A site that combines greasy helical surface, an exposed strand edge and scattered charges poses a threefold chemical problem. A binder has to cover the nonpolar patches, satisfy backbone groups that would otherwise bond to water, and place its own charges where they find partners. Here the site belonged to a DUF5067 domain-containing protein from Corynebacterium, and the binder was a 66-residue miniprotein with five strands.

Target sequence: MRTSLFATLILSATILSGCASNATTTNETLAGITQTLTIEAEEQSDFNPTFAEGTLHMGDFSITIVDSRTLAPGEPGNELGTTPVQAFWYDVTNHSDKIVTTSEFFSYFKAVQDNDPNLLNSLIAVFSPDPALEALELEEIKNGGTVRGAIAYELSDDITPVTLIARDPLAGTEYGRQEFPLGAPEHL

Starting binder: MRSPFASITLRSETENEKIYDAKDEDGNSYTVILEYNEDDNTYTFYVYDDETGDLVDEQQFKRYRR

Predicted structure:
Amino acid sequence: MRTSLFATLILSATILSGCASNATTTNETLAGITQTLTIEAEEQSDFNPTFAEGTLHMGDFSITIVDSRTLAPGEPGNELGTTPVQAFWYDVTNHSDKIVTTSEFFSYFKAVQDNDPNLLNSLIAVFSPDPALEALELEEIKNGGTVRGAIAYELSDDITPVTLIARDPLAGTEYGRQEFPLGAPEHL
Amino acid sequence: MRSPFASITLRSETENEKIYDAKDEDGNSYTVILEYNEDDNTYTFYVYDDETGDLVDEQQFKRYRR
Repeated sequence: MRTSLFATLILSATILSGCASNATTTNETLAGITQTLTIEAEEQSDFNPTFAEGTLHMGDFSITIVDSRTLAPGEPGNELGTTPVQAFWYDVTNHSDKIVTTSEFFSYFKAVQDNDPNLLNSLIAVFSPDPALEALELEEIKNGGTVRGAIAYELSDDITPVTLIARDPLAGTEYGRQEFPLGAPEHL
Repeated sequence: MRSPFASITLRSETENEKIYDAKDEDGNSYTVILEYNEDDNTYTFYVYDDETGDLVDEQQFKRYRR
């Protein structure tokens, strides 16, 4: 059984639980589908993850960025923050019988601001700009289902676009990247 | 293309650190370390390949209590 890398670890950061990881015992999710896995593994050989035009295609699931905005400190969604953040809302669609949650975003995306000639400036993620969506982050998405997630990133400056980079978290293979311009985080 | 971890098991825990044993679907073994820095309320992941000792992923995040 495939388990989301960071769904388990995000859980552990707020509660000491391996509940999602307990699903690791079902080789038959993989092996009990051995005949199906062989056929679907062959079909997965056509699988070429790409991130373009706001959508990450992973074969077994997809993630589409549906909104992006800058939130000032104290603004709704950034009430406890001390810096501006860039917030993203995204839809996760499960195309398979595997376990998929909206926390897949954190597994596959990094955020940077390209504002140093020598270094990528990787941004710290902040959970979450949307408490109602945060409450759903561990809920399993049905095959064919779509559930919205949200995440924010602390900005290192207020002018450089945020680049989302999609990649394999273990191999590092990049699937694509996209810039998202900053809004003016003005509140009266 | 590598899949996310197929299994992850808590190895040890202290006040500000959790260490996990993890395997991917190919059976490759990893050590995952989650550290919390209370000075700035920041969590950091480290993922190490157990065979090579290389750091293969590092990410940081915050989660505020409401």

All the structures were computed, and every verdict on binding came from a prediction rather than a measurement. Each round mutated the best design so far, called the reference, and was compared with it.

Round 1 made F45L in the binder's fourth strand, where the phenylalanine lay against the target's helical residues F6, L9 and F106. Predicted affinity increased, and the variant became the reference. The binder repositioned, leaving L45 without a steady contact and pulling its own S3 and P4 off target R2. Lost contacts do not explain a gain, but the smaller side chain may have let the rest of the sheet settle more comfortably.

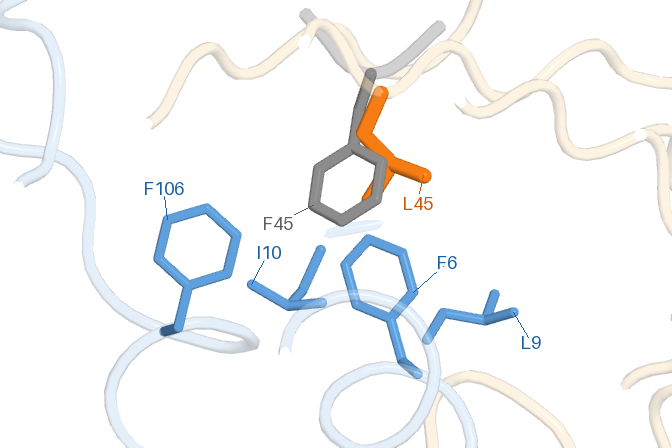
F45L beside target F6, L9, I10 and F106, with the old side chain gray, the new one orange and target residues blue. Each close-up shows one of several predicted models, with close polar atoms joined by dashes; the discussion ignores those that don't recur across predictions.

Round 2 tried N41E, on the same strand, at an asparagine with no lasting target contact. The mutation was predicted to be neutral and was not kept. The glutamate found no partner either, so its charge probably just faced solvent.

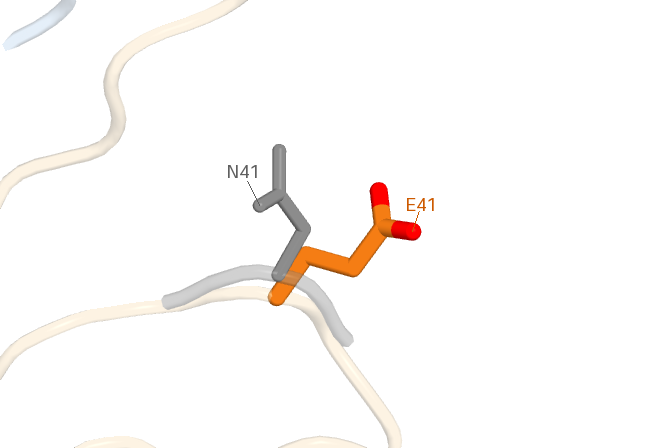
N41E, with no target residue close enough to be drawn.

In round 3 the mutations were R2N+L10N. Binder R2, in the N-terminal loop, grazed target F47, Y108 and D168, while L10 in the first strand made no regular contact. Predicted affinity stayed about level, and the reference stood. The pose shifted and neither asparagine engaged the target, suggesting that the old side chains had contributed little.

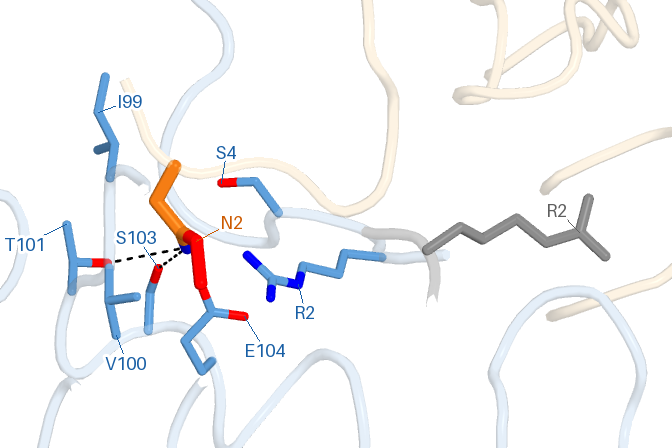
R2N near target R2, S4, I99 and E104, with the old binder laid onto the new pose.

Round 4 combined S3G+D24A. The loop serine only brushed target R2, T3 and Y108, and the aspartate in the second strand just reached target L170. This variant came out ahead in the prediction and became the reference, now carrying F45L+S3G+D24A.

In the adjusted pose, the backbone of G3 hydrogen-bonded to target E104 and Y108, binder P4 left Y108, and A24 remained at the fringe of L170. Glycine permits backbone angles that other residues resist, which may have helped the loop reach those partners. Removing a charge beside a leucine could also have helped, and the two effects were not separated.

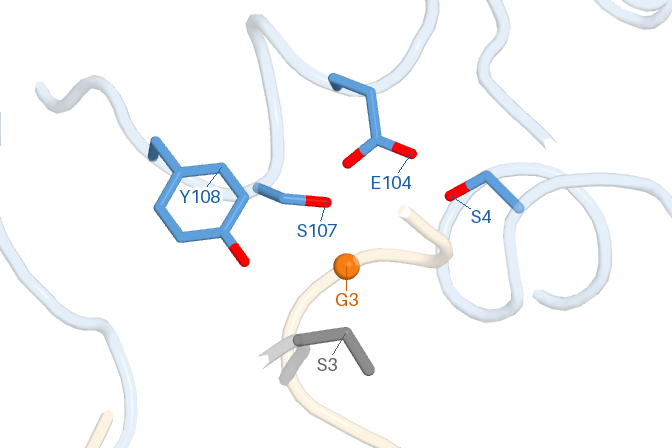
S3G among target S4, E104, S107 and Y108, with the old binder laid onto the new pose.

Round 5 reversed a charge in the binder's C-terminal tail with R65E, where the arginine had made glancing contact with target L80. The variant was predicted to bind about as well as the reference and was set aside. Although the pose moved, the glutamate likewise skimmed L80, so the sign of this charge seemed to matter little.

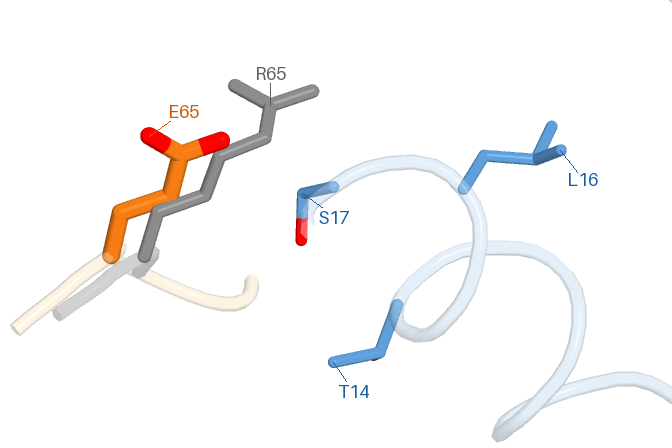
R65E with target T14, L16 and S17.

K23I, in round 6, replaced a second-strand lysine that had no steady hold on the target. The prediction showed no real difference, and lysine was retained. The binder shifted, but the isoleucine also stayed clear of the target. Added hydrophobicity presumably earns nothing without a surface to bury it against.

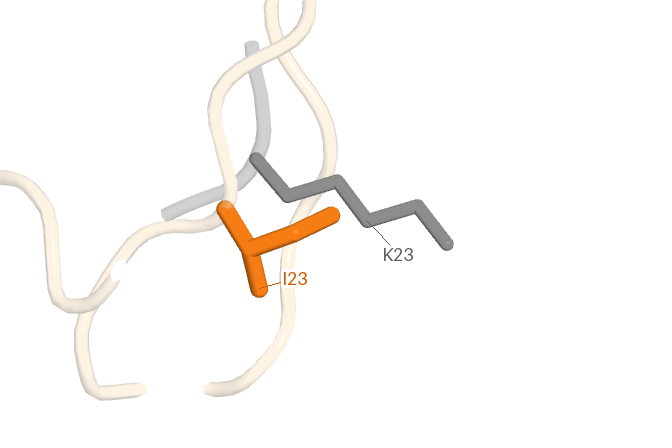
K23I, with no target residue within drawing range.

Round 7 paired A6E+Y30L. Binder A6, in the first strand, lightly touched target L5 and A31, and Y30 in the third strand rested on target L170. Predicted affinity decreased sharply, and the pair was discarded. The model could no longer place the binder reliably, so there were no new contacts to read. A carboxylate beside nonpolar residues, a lost ring at L170, or both could have been responsible.

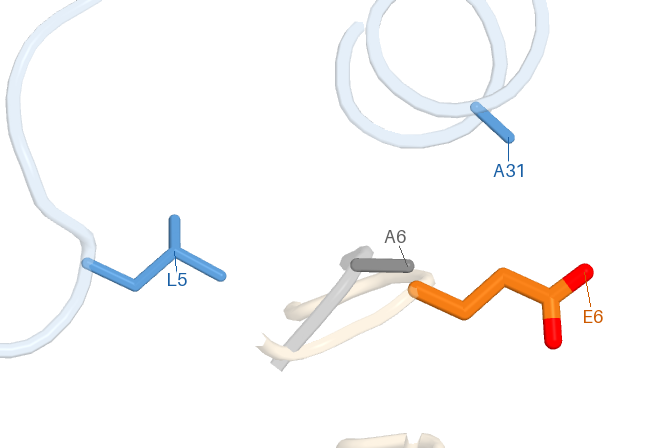
A6E near target L5 and A31, with the variant laid onto the earlier design's pose.

Round 8 tested Y30M+F61W. Besides the tyrosine on L170, this changed a fifth-strand phenylalanine nestled among target I10, A13, F106, A125 and F127. The variant was predicted to bind far worse and was dropped. No dependable pose emerged. Tryptophan may have been too large for the hydrophobic pocket between the target's helices and strand, though the methionine could share the blame.

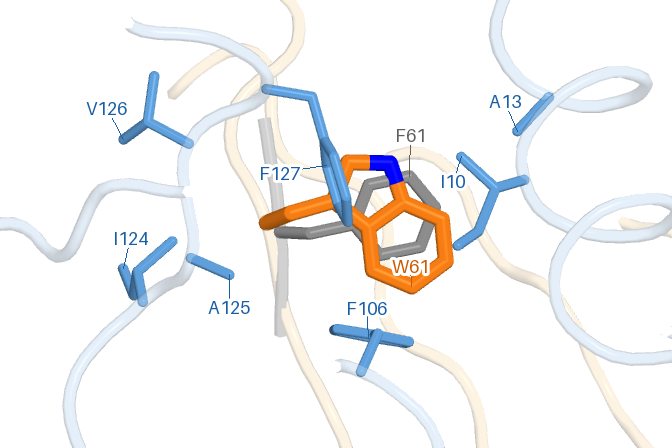
F61W among target I10, A13, F106, A125 and F127, with the variant laid onto the earlier design's pose.

R2K+F5M altered the binder's N-terminal loop in round 9. R2 by then grazed target S4, I99 and E104, and F5 lay against target F6 and L170. The pair came out behind in the prediction and was not adopted.

In the shifted pose, K2 had no steady partner and M5 had moved to target Q35. Binder G3 lost its hydrogen bonds to E104 and Y108, and P4 came off L170. Since position 2 had accepted asparagine earlier, the likelier cause was the loss of a ring that anchored the loop, although F5M was never tested alone.

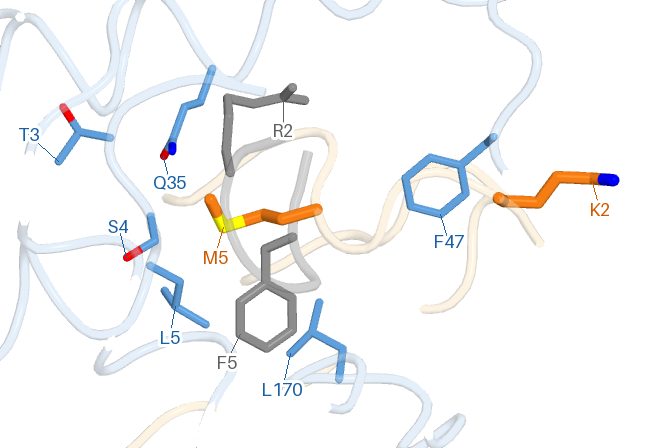
R2K+F5M with target T3, S4, L5, Q35, F47 and L170, the old binder laid onto the new pose.

Round 10 made Y43K in the fourth strand. The binder's tyrosine covered target A13 and L16 and hydrogen-bonded to the backbone of A13. This single mutation was predicted to be strongly deleterious, so the tyrosine stayed. The lysine variant had no trustworthy pose. Tyrosine offers a flat nonpolar face and a precisely placed hydroxyl, whereas lysine probably supplied neither and brought a charge onto a greasy helix.

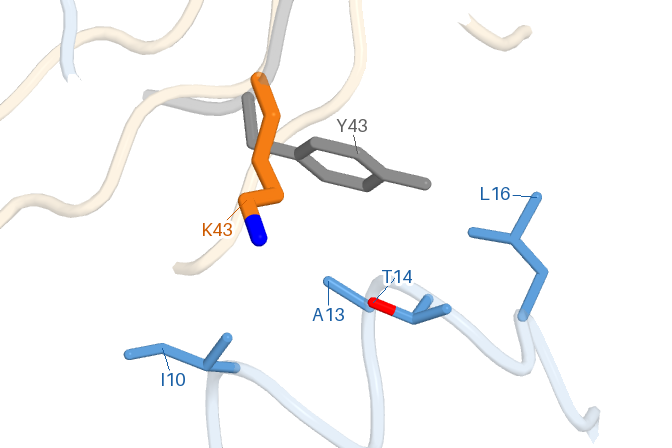
Y43K beside target I10, A13, T14 and L16, with the variant laid onto the earlier design's pose.

Round 11 introduced R2Y+G3N, replacing the loosely engaged binder arginine and the glycine whose backbone bonded to target E104 and Y108. Predicted affinity was essentially unchanged, and the reference remained.

The pose changed, with Y2 settling against target S107 and P169 and the backbone of N3 bonding to S107. Binder K62 gained contact with target I124, while L45 lost the contact it made with target L9 in the reference. The new interactions apparently offset the old, so glycine was not the only workable residue at position 3.

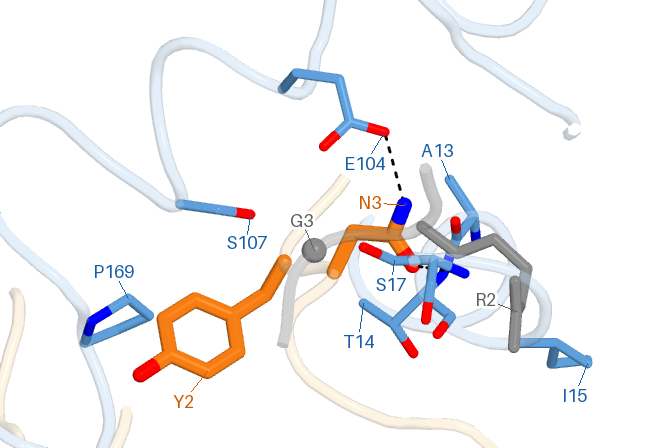
R2Y+G3N with target residues including E104, S107 and P169, the old binder laid onto the new pose.

In round 12, G3T+F61Y changed that same hydrogen-bonding glycine together with the phenylalanine in the pocket around target F106 and F127. The variant fell far behind in the prediction and was rejected. Its placement was too uncertain for contacts to be assigned. Burying an unpaired hydroxyl at position 61 would be costly, and tryptophan there had also accompanied a large predicted loss, but branched threonine might equally have distorted the loop.

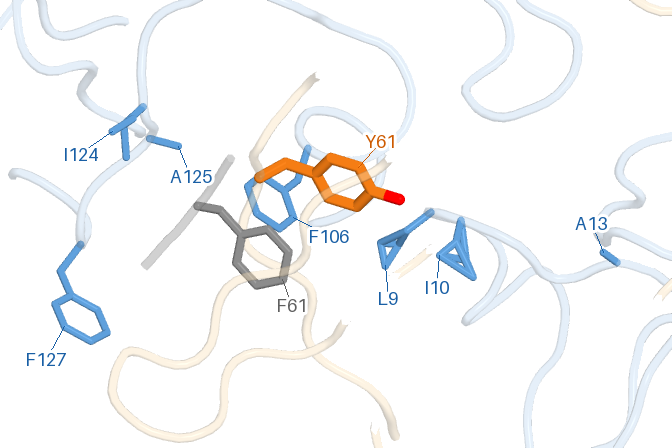
F61Y among target L9, I10, A13, F106, A125 and F127.

Round 13 brought E13L+Y30V. Binder E13, in the first strand, had no persistent target contact, and Y30 sat on target L170. A large decrease in predicted affinity ruled the pair out, and again no pose was credible. Leucine, methionine and valine at position 30 had now each accompanied a steep loss. That pointed to a need for the tyrosine, against L170 or within the binder's own fold, though each variant carried a second mutation.

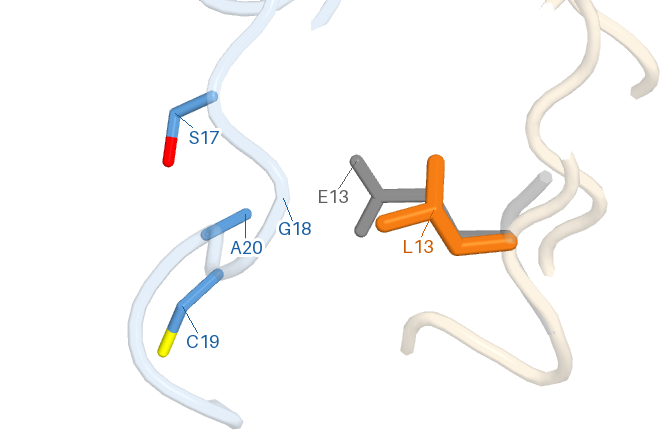
E13L near target S17, G18, C19 and A20, with the variant laid onto the earlier design's pose.

Round 14 made Q60E in the fifth strand. The binder's glutamine leaned on target I124, and its backbone paired with that of target A125. The variant was predicted to bind worse, and glutamine was kept. E60 preserved both interactions, so the local contacts did not explain the decrease. Binder L45 lost target L9, but that had happened without penalty in round 11. Partly burying a charge against isoleucine was a plausible cost.

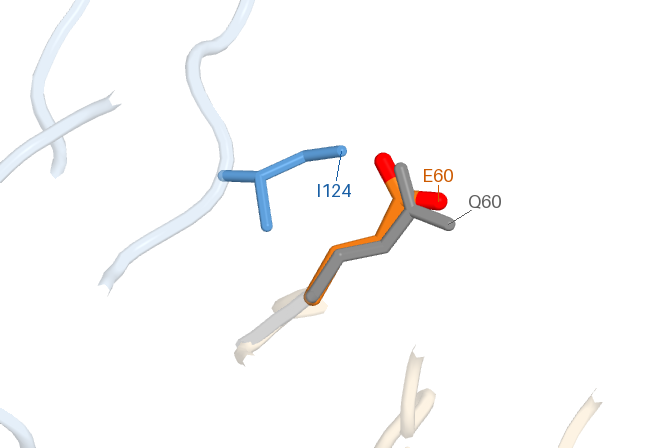
Q60E next to target I124.

Round 15 tested T9K+Q59V. Binder T9, in the first strand, made no steady contact, whereas Q59 in the fifth both touched target F106 and hydrogen-bonded to its backbone. The pair was predicted to be neutral and was not carried forward. In a shifted pose, K9 stayed free and V59 kept the contact with F106 without the hydrogen bond. That bond therefore seemed dispensable, perhaps because valine suits both a strand and an aromatic neighbor.

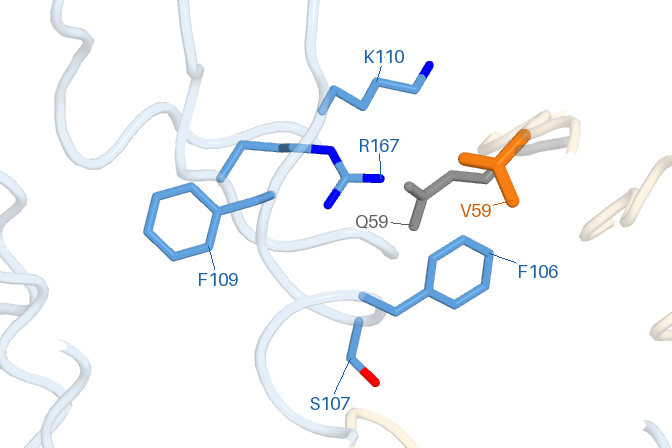
Q59V with target F106, S107, F109, K110 and R167.

The best design overall was the reference from round 4, carrying F45L+S3G+D24A. It was predicted to bind far better than the starting design, and its modelled interface was confident.

Final binder: MRGPFASITLRSETENEKIYDAKAEDGNSYTVILEYNEDDNTYTLYVYDDETGDLVDEQQFKRYRR

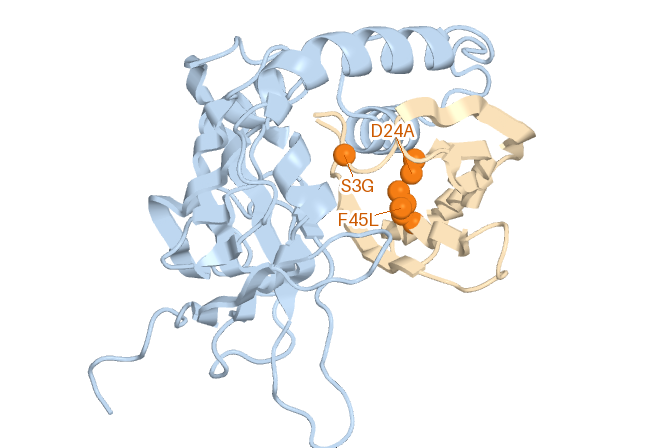
The whole final complex, with the target pale blue, the binder pale orange and the side chains that differ from the start as orange spheres.

For this target, the predictions favored a sheet that covered the nonpolar helical surface while pairing along an edge strand. The clearest side-chain requirement was binder Y43, with its ring on target A13 and L16 and its hydroxyl available for bonding. Paired mutations also argued, less directly, for keeping F61 in the pocket around target F106 and F127, Y30 on L170, and F5 on F6 and L170. Position 45, near target L9, did better with leucine than phenylalanine. The best combination had glycine at 3 and alanine at 24, though the loop could find its backbone hydrogen bonds in more than one way.

Along the edge, the backbones of binder Q60 and K62 paired with target A125 and F127, and position 60 preferred neutral glutamine to glutamate. Salt bridges joined binder D57 to target R167, K62 to E154, and R63 to E134 and E137, although none was tested by mutation. Binder positions 2, 9, 10, 23, 41, 59 and 65 accepted changes with little predicted effect. The predictions chiefly warned against putting charge against nonpolar target surface, giving up the rings at 5, 30 and 43, and adding bulk or polarity at 61.